# Shaping a minibinder for a DeoR-type helix-turn-helix protein

A valine flanked by glycines marks this binding site, with acidic side chains and small hydrophobic patches nearby. The target is an HTH deoR-type domain-containing protein from Pseudomonadota, possibly just one domain of it.

Target sequence: MRRADRLFQLMLLLQEGRVLTARQIADALEVSPRTVYRDIGDLVGSGIPIDGEAGVGYLLRDGYRLPPLMFTREELVALGLGA

Starting minibinder, 94 residues: SPLLEEKLRQAERALRRLRREMERGEEVDLQDYIKKIHKILFDIKPRYGDDPHFKRLQSAFLRLLDLPDPSPADVERVLEIAVESLRRMIEEEN

This is the structural model for those sequences.
């Protein structure tokens, strides 16, 4: 899976509004926990309001919304989700 | 520590509310309680992450997250641990 596609899927998974561990995210995306830590770090560094760290689980802050569906994945990357 | 005292009050209120819902047989929104515990851990970890009482709560919470079908009693047990851990951390600072 390409990185941009994976970051988008990670965002969708977190939008369910549940606290998820790195293992749960890794299983859902079929990647290693190390990849999850890196992806979360990339999203947080891009300003996505994810609360959490390794060892406590991750939660997308209530009220955050992805831009409208009319954006392409390339446009979402340009909005600061990273390469 | 005003932070620990605030979190203790939050945990105590959550525990009382959960117990009341369980006693009355009401439908319990377990995710609401899980988010409250998560916020407690997240907010105190920068200062207390190496504290043994924090680690006990952290371990209990992670086990709760791994349960495939958690019950209100599972969440109640972790909230009890949260209250005790927070009290111990406050006592050791004072």
């Amino acid at each position: 899976m390409r990185r941009a596609d994976r970051l988008f899927q990670l965002m969708l998974l977190l939008q369910e509004g549940r606290v998820l561990t790195a293992r749960q995210i890794a299983d859902a995306l079929e990647v290693s926990p190390r990849t999850v830590y890196r992806d979360i770090g990339d999203l947080v560094g891009s300003g996505i309001p994810i609360d959490g760290e390794a060892g406590v689980g991750y939660l997308l802050r209530d009220g955050y919304r992805l831009p409208p569906l009319m954006f392409t994945r390339e446009e979402l990357v340009a909005l600061g989700l990273g390469a | 520590s005003p932070l620990l005292e605030e979190k203790l009050r939050q945990a105590e209120r959550a525990l009382r509310r959960l117990r009341r819902e369980m006693e009355r047989g009401e439908e319990v929104d377990l995710q609401d309680y899980i988010k409250k515990i998560h916020k407690i851990l997240f907010d105190i970890k920068p200062r207390y992450g190496d504290d043994p009482h924090f680690k006990r709560l952290q371990s209990a919470f992670l086990r709760l997250l791994d349960l495939p079908d958690p019950s209100p009693a599972d969440v109640e047990r972790v909230l009890e641990i949260a209250v005790e851990s927070l009290r111990r951390m406050i006592e050791e600072e004072n």

The binder's second helix meets that valine, target V56, along with target G17, V19, D51, E53, L59 and D62. Its third helix reaches target V19, T21, Q24 and G55.

All structures and binding changes here come from computer modelling, not measurement. Each step makes one or more substitutions in the parent, the best design so far.

## Around the target's V56

What does L62→W do in the third helix, where the binder's leucine rests against target G55?

Prediction: The design ranks worse. The tryptophan cannot be placed reliably, so its contacts are unknown; it may be too bulky to lie against the target's backbone.

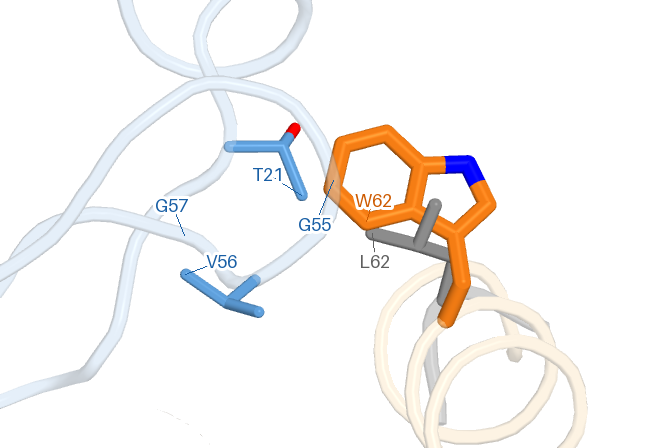
L62→W, with the old side chain gray, the new one orange, and target T21, G55, V56 and G57 blue. Only one of the repeated predictions is pictured each time, with dashes for its possible hydrogen bonds; the text counts only contacts that most of the models share.

What follows from Q31→I with K45→E, when binder Q31 grazes target R18 and V19 and K45 forms a salt bridge with target E53?

Prediction: The pair is expected to reduce affinity. I31 only brushes target G17, while E45 puts a negative charge beside E53. Repulsion is a likely cause, though neither substitution is tested alone.

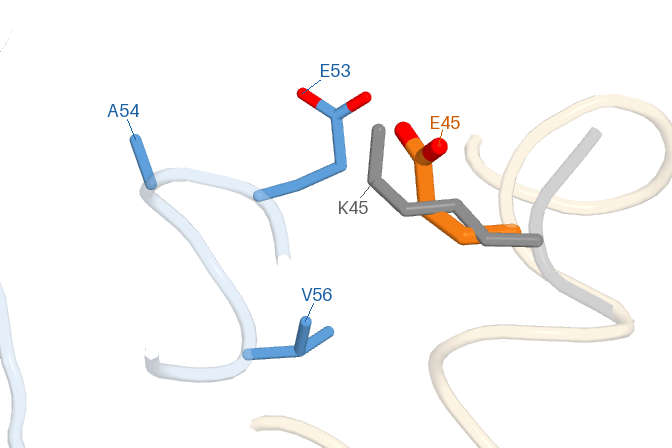
K45→E beside target E53, A54 and V56.

How does L41→V fare, shortening a second-helix side chain that touches target V56?

Prediction: It ranks better and becomes the parent. V41 still touches V56, and binder H38 and F42 now reach it too, although binder F61 leaves target V19. The smaller residue may let its neighbors settle around V56.

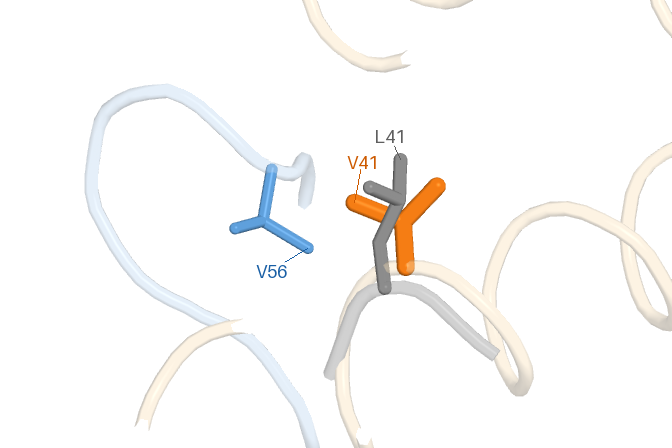
L41→V next to target V56.

## The target's strands and the G17 loop

What about H38→F? This second-helix histidine lies against target V19, D51, V56 and G57 and hydrogen-bonds to the G57 backbone.

Prediction: The ranking is about the same, so the parent stays. F38 gives up the hydrogen bond and adds contact with target G52 and L59, while binder F42 leaves V56. Broader packing plausibly balances the losses.

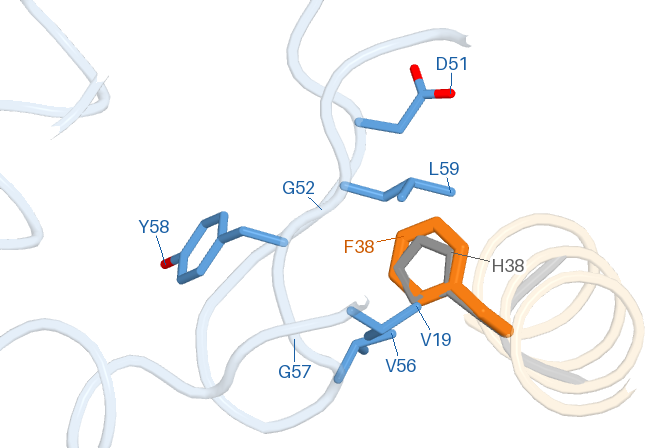
H38→F among target V19, D51, G52, V56, G57 and L59.

And if H38→F comes with L65→F? Binder L65, in the third helix, touches target V19 and T21, and its backbone hydrogen-bonds to target Q24.

Prediction: This is a poorer predicted binder. F38 packs much as before, adding target Y58, and F65 keeps V19 and T21 but loses the Q24 bond. Since H38→F alone is neutral, suspicion falls on the larger ring at 65.

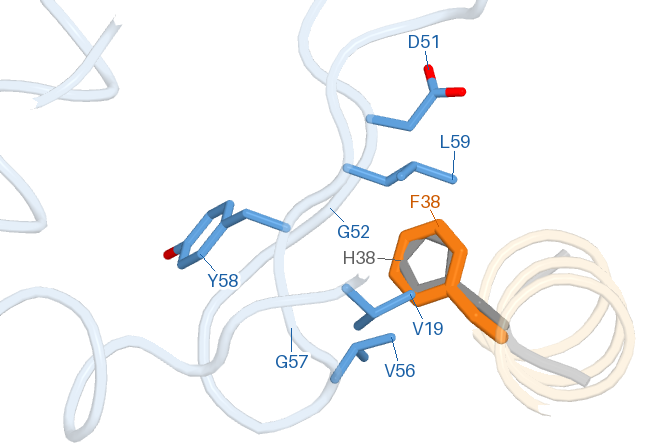
H38→F with target V19, D51, V56, Y58 and L59.

What happens with K35→W? This second-helix lysine hydrogen-bonds to the target's G17 backbone, leans on its L59 and forms a salt bridge with its D62.

Prediction: The design ranks far worse. W35 retains the G17 bond and L59 contact and presses on G17, but cannot pair with D62. The lost charge, the added bulk or both may be responsible.

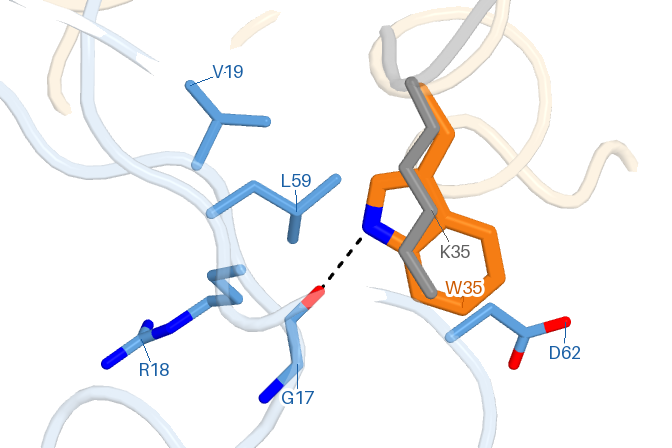
K35→W near target G17, L59 and D62.

Does anything change when Q31→M accompanies H38→F? In the parent, Q31 rests on target R18 and H38 bonds to target G57.

Prediction: Affinity is expected to fall. M31 stays on R18, and F38 makes the same contacts as it does alone. That comparison implicates methionine, although the contacts do not show why.

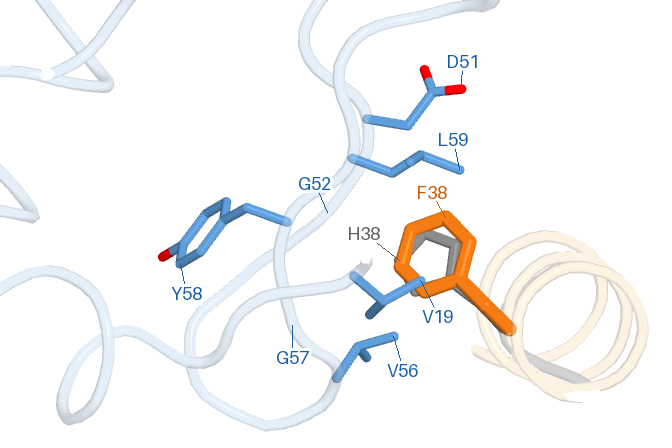
H38→F against target V19, D51, V56, G57 and L59.

What of Q31→N, which shortens the binder's amide side chain lying on target R18?

Prediction: The substitution is expected to enhance affinity and is carried forward. N31 keeps R18 and takes over the G17 backbone hydrogen bond from binder K35. The shorter amide seems well placed for this loop, even though binder D66 loses a salt bridge to target R23.

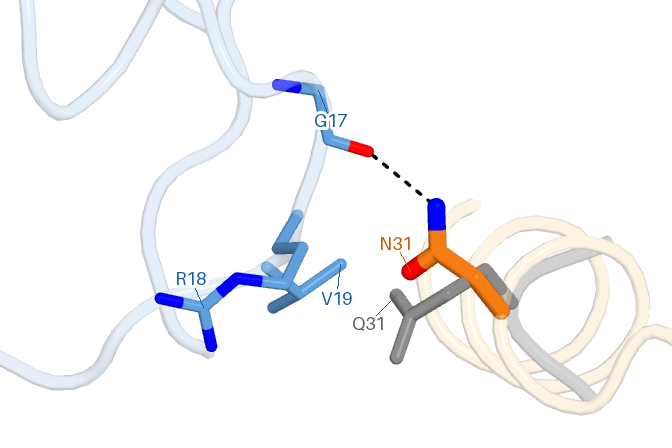
Q31→N beside target G17, R18 and V19.

With N31 in place, how does H38→F fare in replacing the histidine bonded to target G57?

Prediction: Again the ranking hardly moves, and histidine stays. F38 trades the hydrogen bond for contact with target G52 and L59, apparently an even exchange, and binder D66 regains target R23.

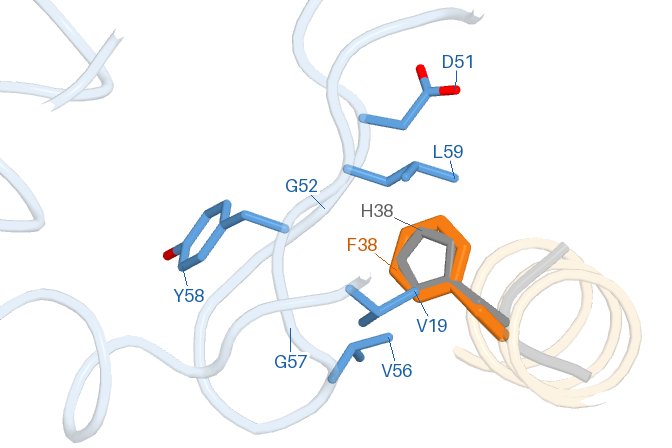
H38→F amid target V19, D51, G52, G57 and L59.

## Around the target's D51 and E53

What comes of K35→T with F42→L? Binder K35 meets target L59 and D62, while F42 covers target D51, G52 and V56.

Prediction: Expected affinity is essentially unchanged, and neither is kept. T35 holds L59 without the salt bridge, and L42 adds target E53. Either a loss and a gain cancel, or the bridge is dispensable when the replacement is small.

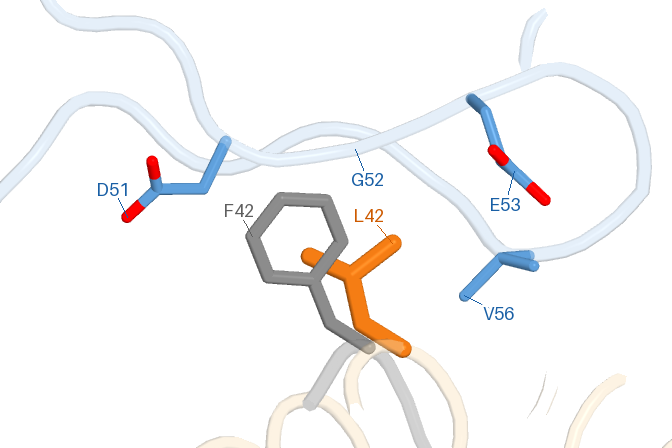
F42→L with target D51, G52, E53 and V56.

Does D51→S matter? This is the binder's own D51, a loop residue with no lasting target contact.

Prediction: It ranks about level with the parent, which stays. Serine makes no lasting contact either, which probably explains the result.

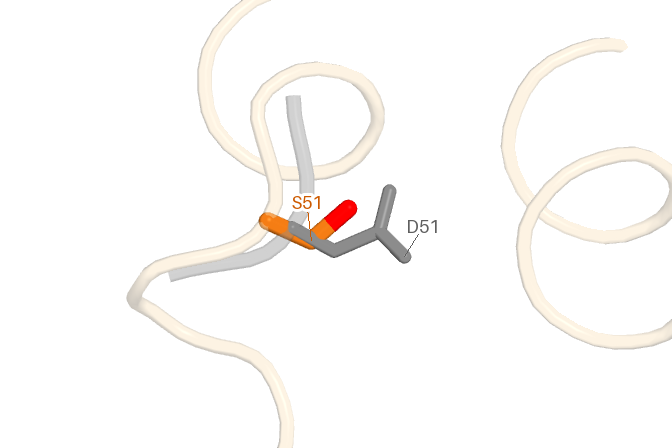
Binder D51→S, with no target residue near enough to draw.

How does H38→F do alongside K39→R? Binder H38 still bonds to target G57, and its neighbor K39 has no regular partner on the target.

Prediction: The result is a better predicted binder and the new parent. F38 spreads over its familiar patch, R39 forms a salt bridge with target D51, and binder D66 again pairs with target R23. As H38→F alone is neutral in the same parent, arginine likely supplies the gain, perhaps with help from the ring.

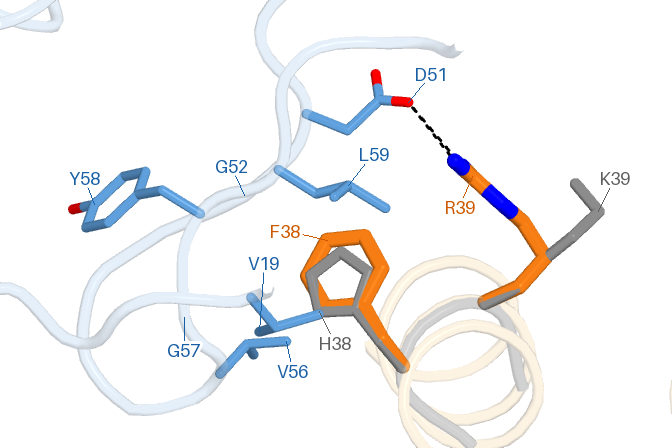
H38→F and K39→R with target V19, D51, V56 and L59.

What about F42→L with D43→G? In the second helix, F42 now touches target D51 and G52, while D43 makes no persistent contact.

Prediction: The pair ranks better, and both are carried forward. L42 keeps those contacts and adds target E53, binder F38 reaches target Y58, and G43 stays unengaged. Leucine may fit more closely, or removing a negative charge may suit this acidic surface; the step cannot separate the two.

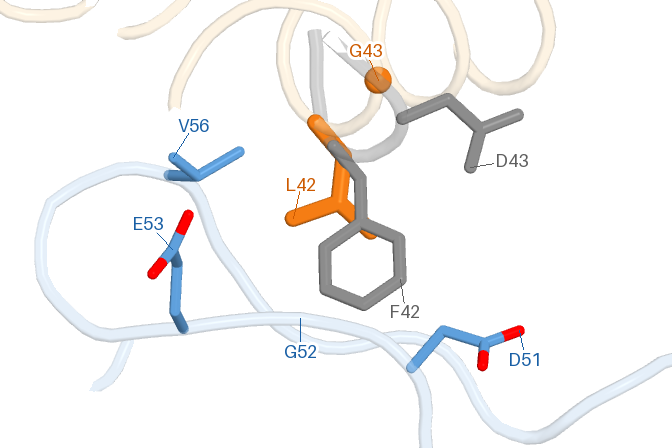
F42→L and D43→G with target D51, G52, E53 and V56.

## Beside the target's Q24, G17 and D62

What does D66→I do in the third helix, where the parent's aspartate only skims target Q24?

Prediction: It is expected to reduce affinity. Isoleucine likewise skims Q24, so the contacts offer no clear explanation. A hydrophobic group may be poorly suited to a spot with so little to cover.

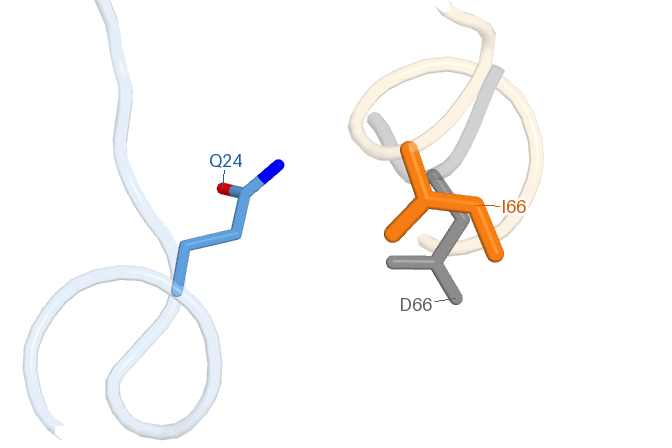
D66→I near target Q24.

How do N31→M and S59→N fare together? Binder N31 bonds to the target's G17 backbone and touches its R18, while S59, in the third helix, lacks a stable target contact.

Prediction: This is a far poorer predicted binder. M31 keeps R18 but loses the bond, and N59 remains unengaged. Binder K35 recovers G17, yet I34 leaves target V19 and F38 leaves target Y58. Losing asparagine at 31 is the likelier cause, though it is not isolated.

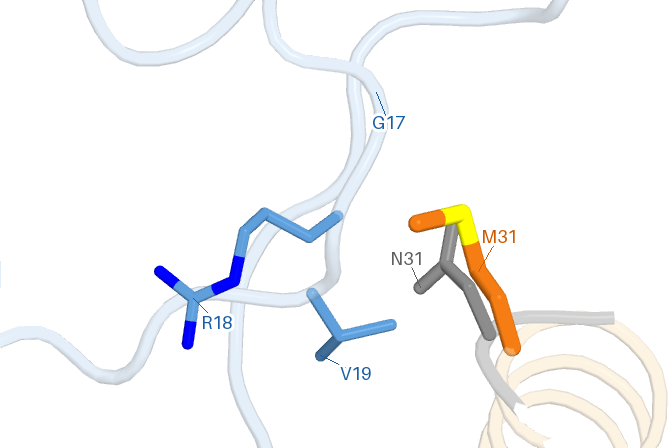
N31→M beside target G17, R18 and V19.

What results from K35→H with R39→F, replacing binder residues that form salt bridges with target D62 and D51, respectively?

Prediction: The design ranks worse. H35 touches target L59 and bonds to the G17 backbone, and F39 lies on target D51 and L59. Both bridges disappear, and the new contacts apparently fail to compensate.

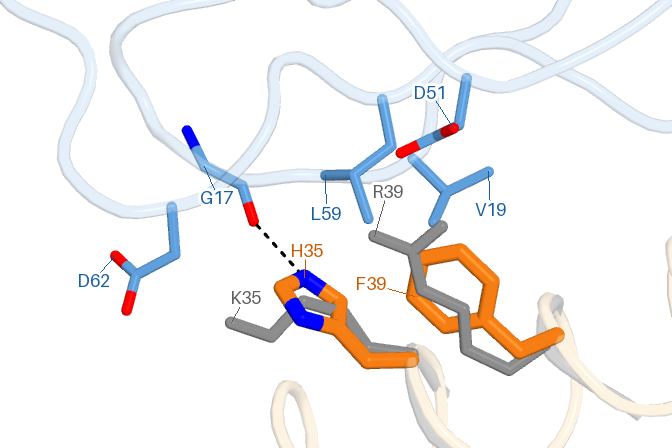
K35→H and R39→F with target G17, D51, L59 and D62.

## The whole interface

The best design overall: SPLLEEKLRQAERALRRLRREMERGEEVDLNDYIKKIFRIVLGIKPRYGDDPHFKRLQSAFLRLLDLPDPSPADVERVLEIAVESLRRMIEEEN

It carries Q31→N, H38→F, K39→R, L41→V, F42→L and D43→G. It ranks far better than the start, and its interface is predicted with confidence.

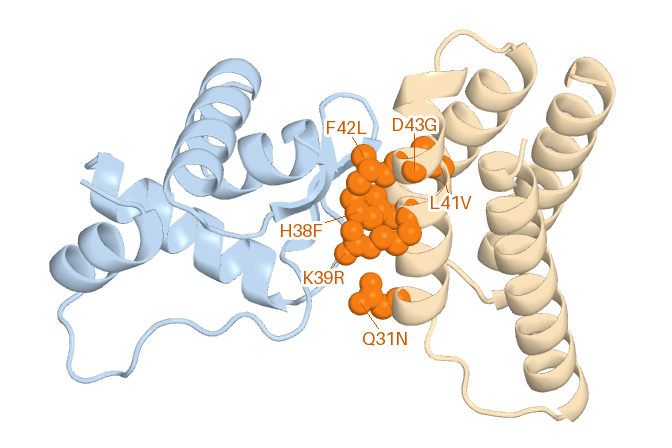
The final complex, with the target pale blue, the binder pale orange and side chains that differ from the start as orange spheres.

The predictions favor a second helix with a hydrophobic center and polar edges. Binder F38 spans target V19 and the strands, although histidine ranks similarly when only that position changes. A compact valine at 41 suits target V56, and leucine at 42 is favored in company with glycine at 43.

Around this center, they favor asparagine at binder position 31 for the target's G17 backbone, and positive side chains at 39 and 45 for its D51 and E53. Lysine at 35 pairs with target D62, though threonine is tolerated alongside L42. In the third helix, Q58 bonds to the target's G55 backbone, while leucines at 62 and 65 provide packing.

The predictions discourage aromatic rings at binder positions 35, 62 and 65, methionine at 31, isoleucine at 66 and a negative charge facing target E53, with the caution that several of these lessons rest on paired substitutions.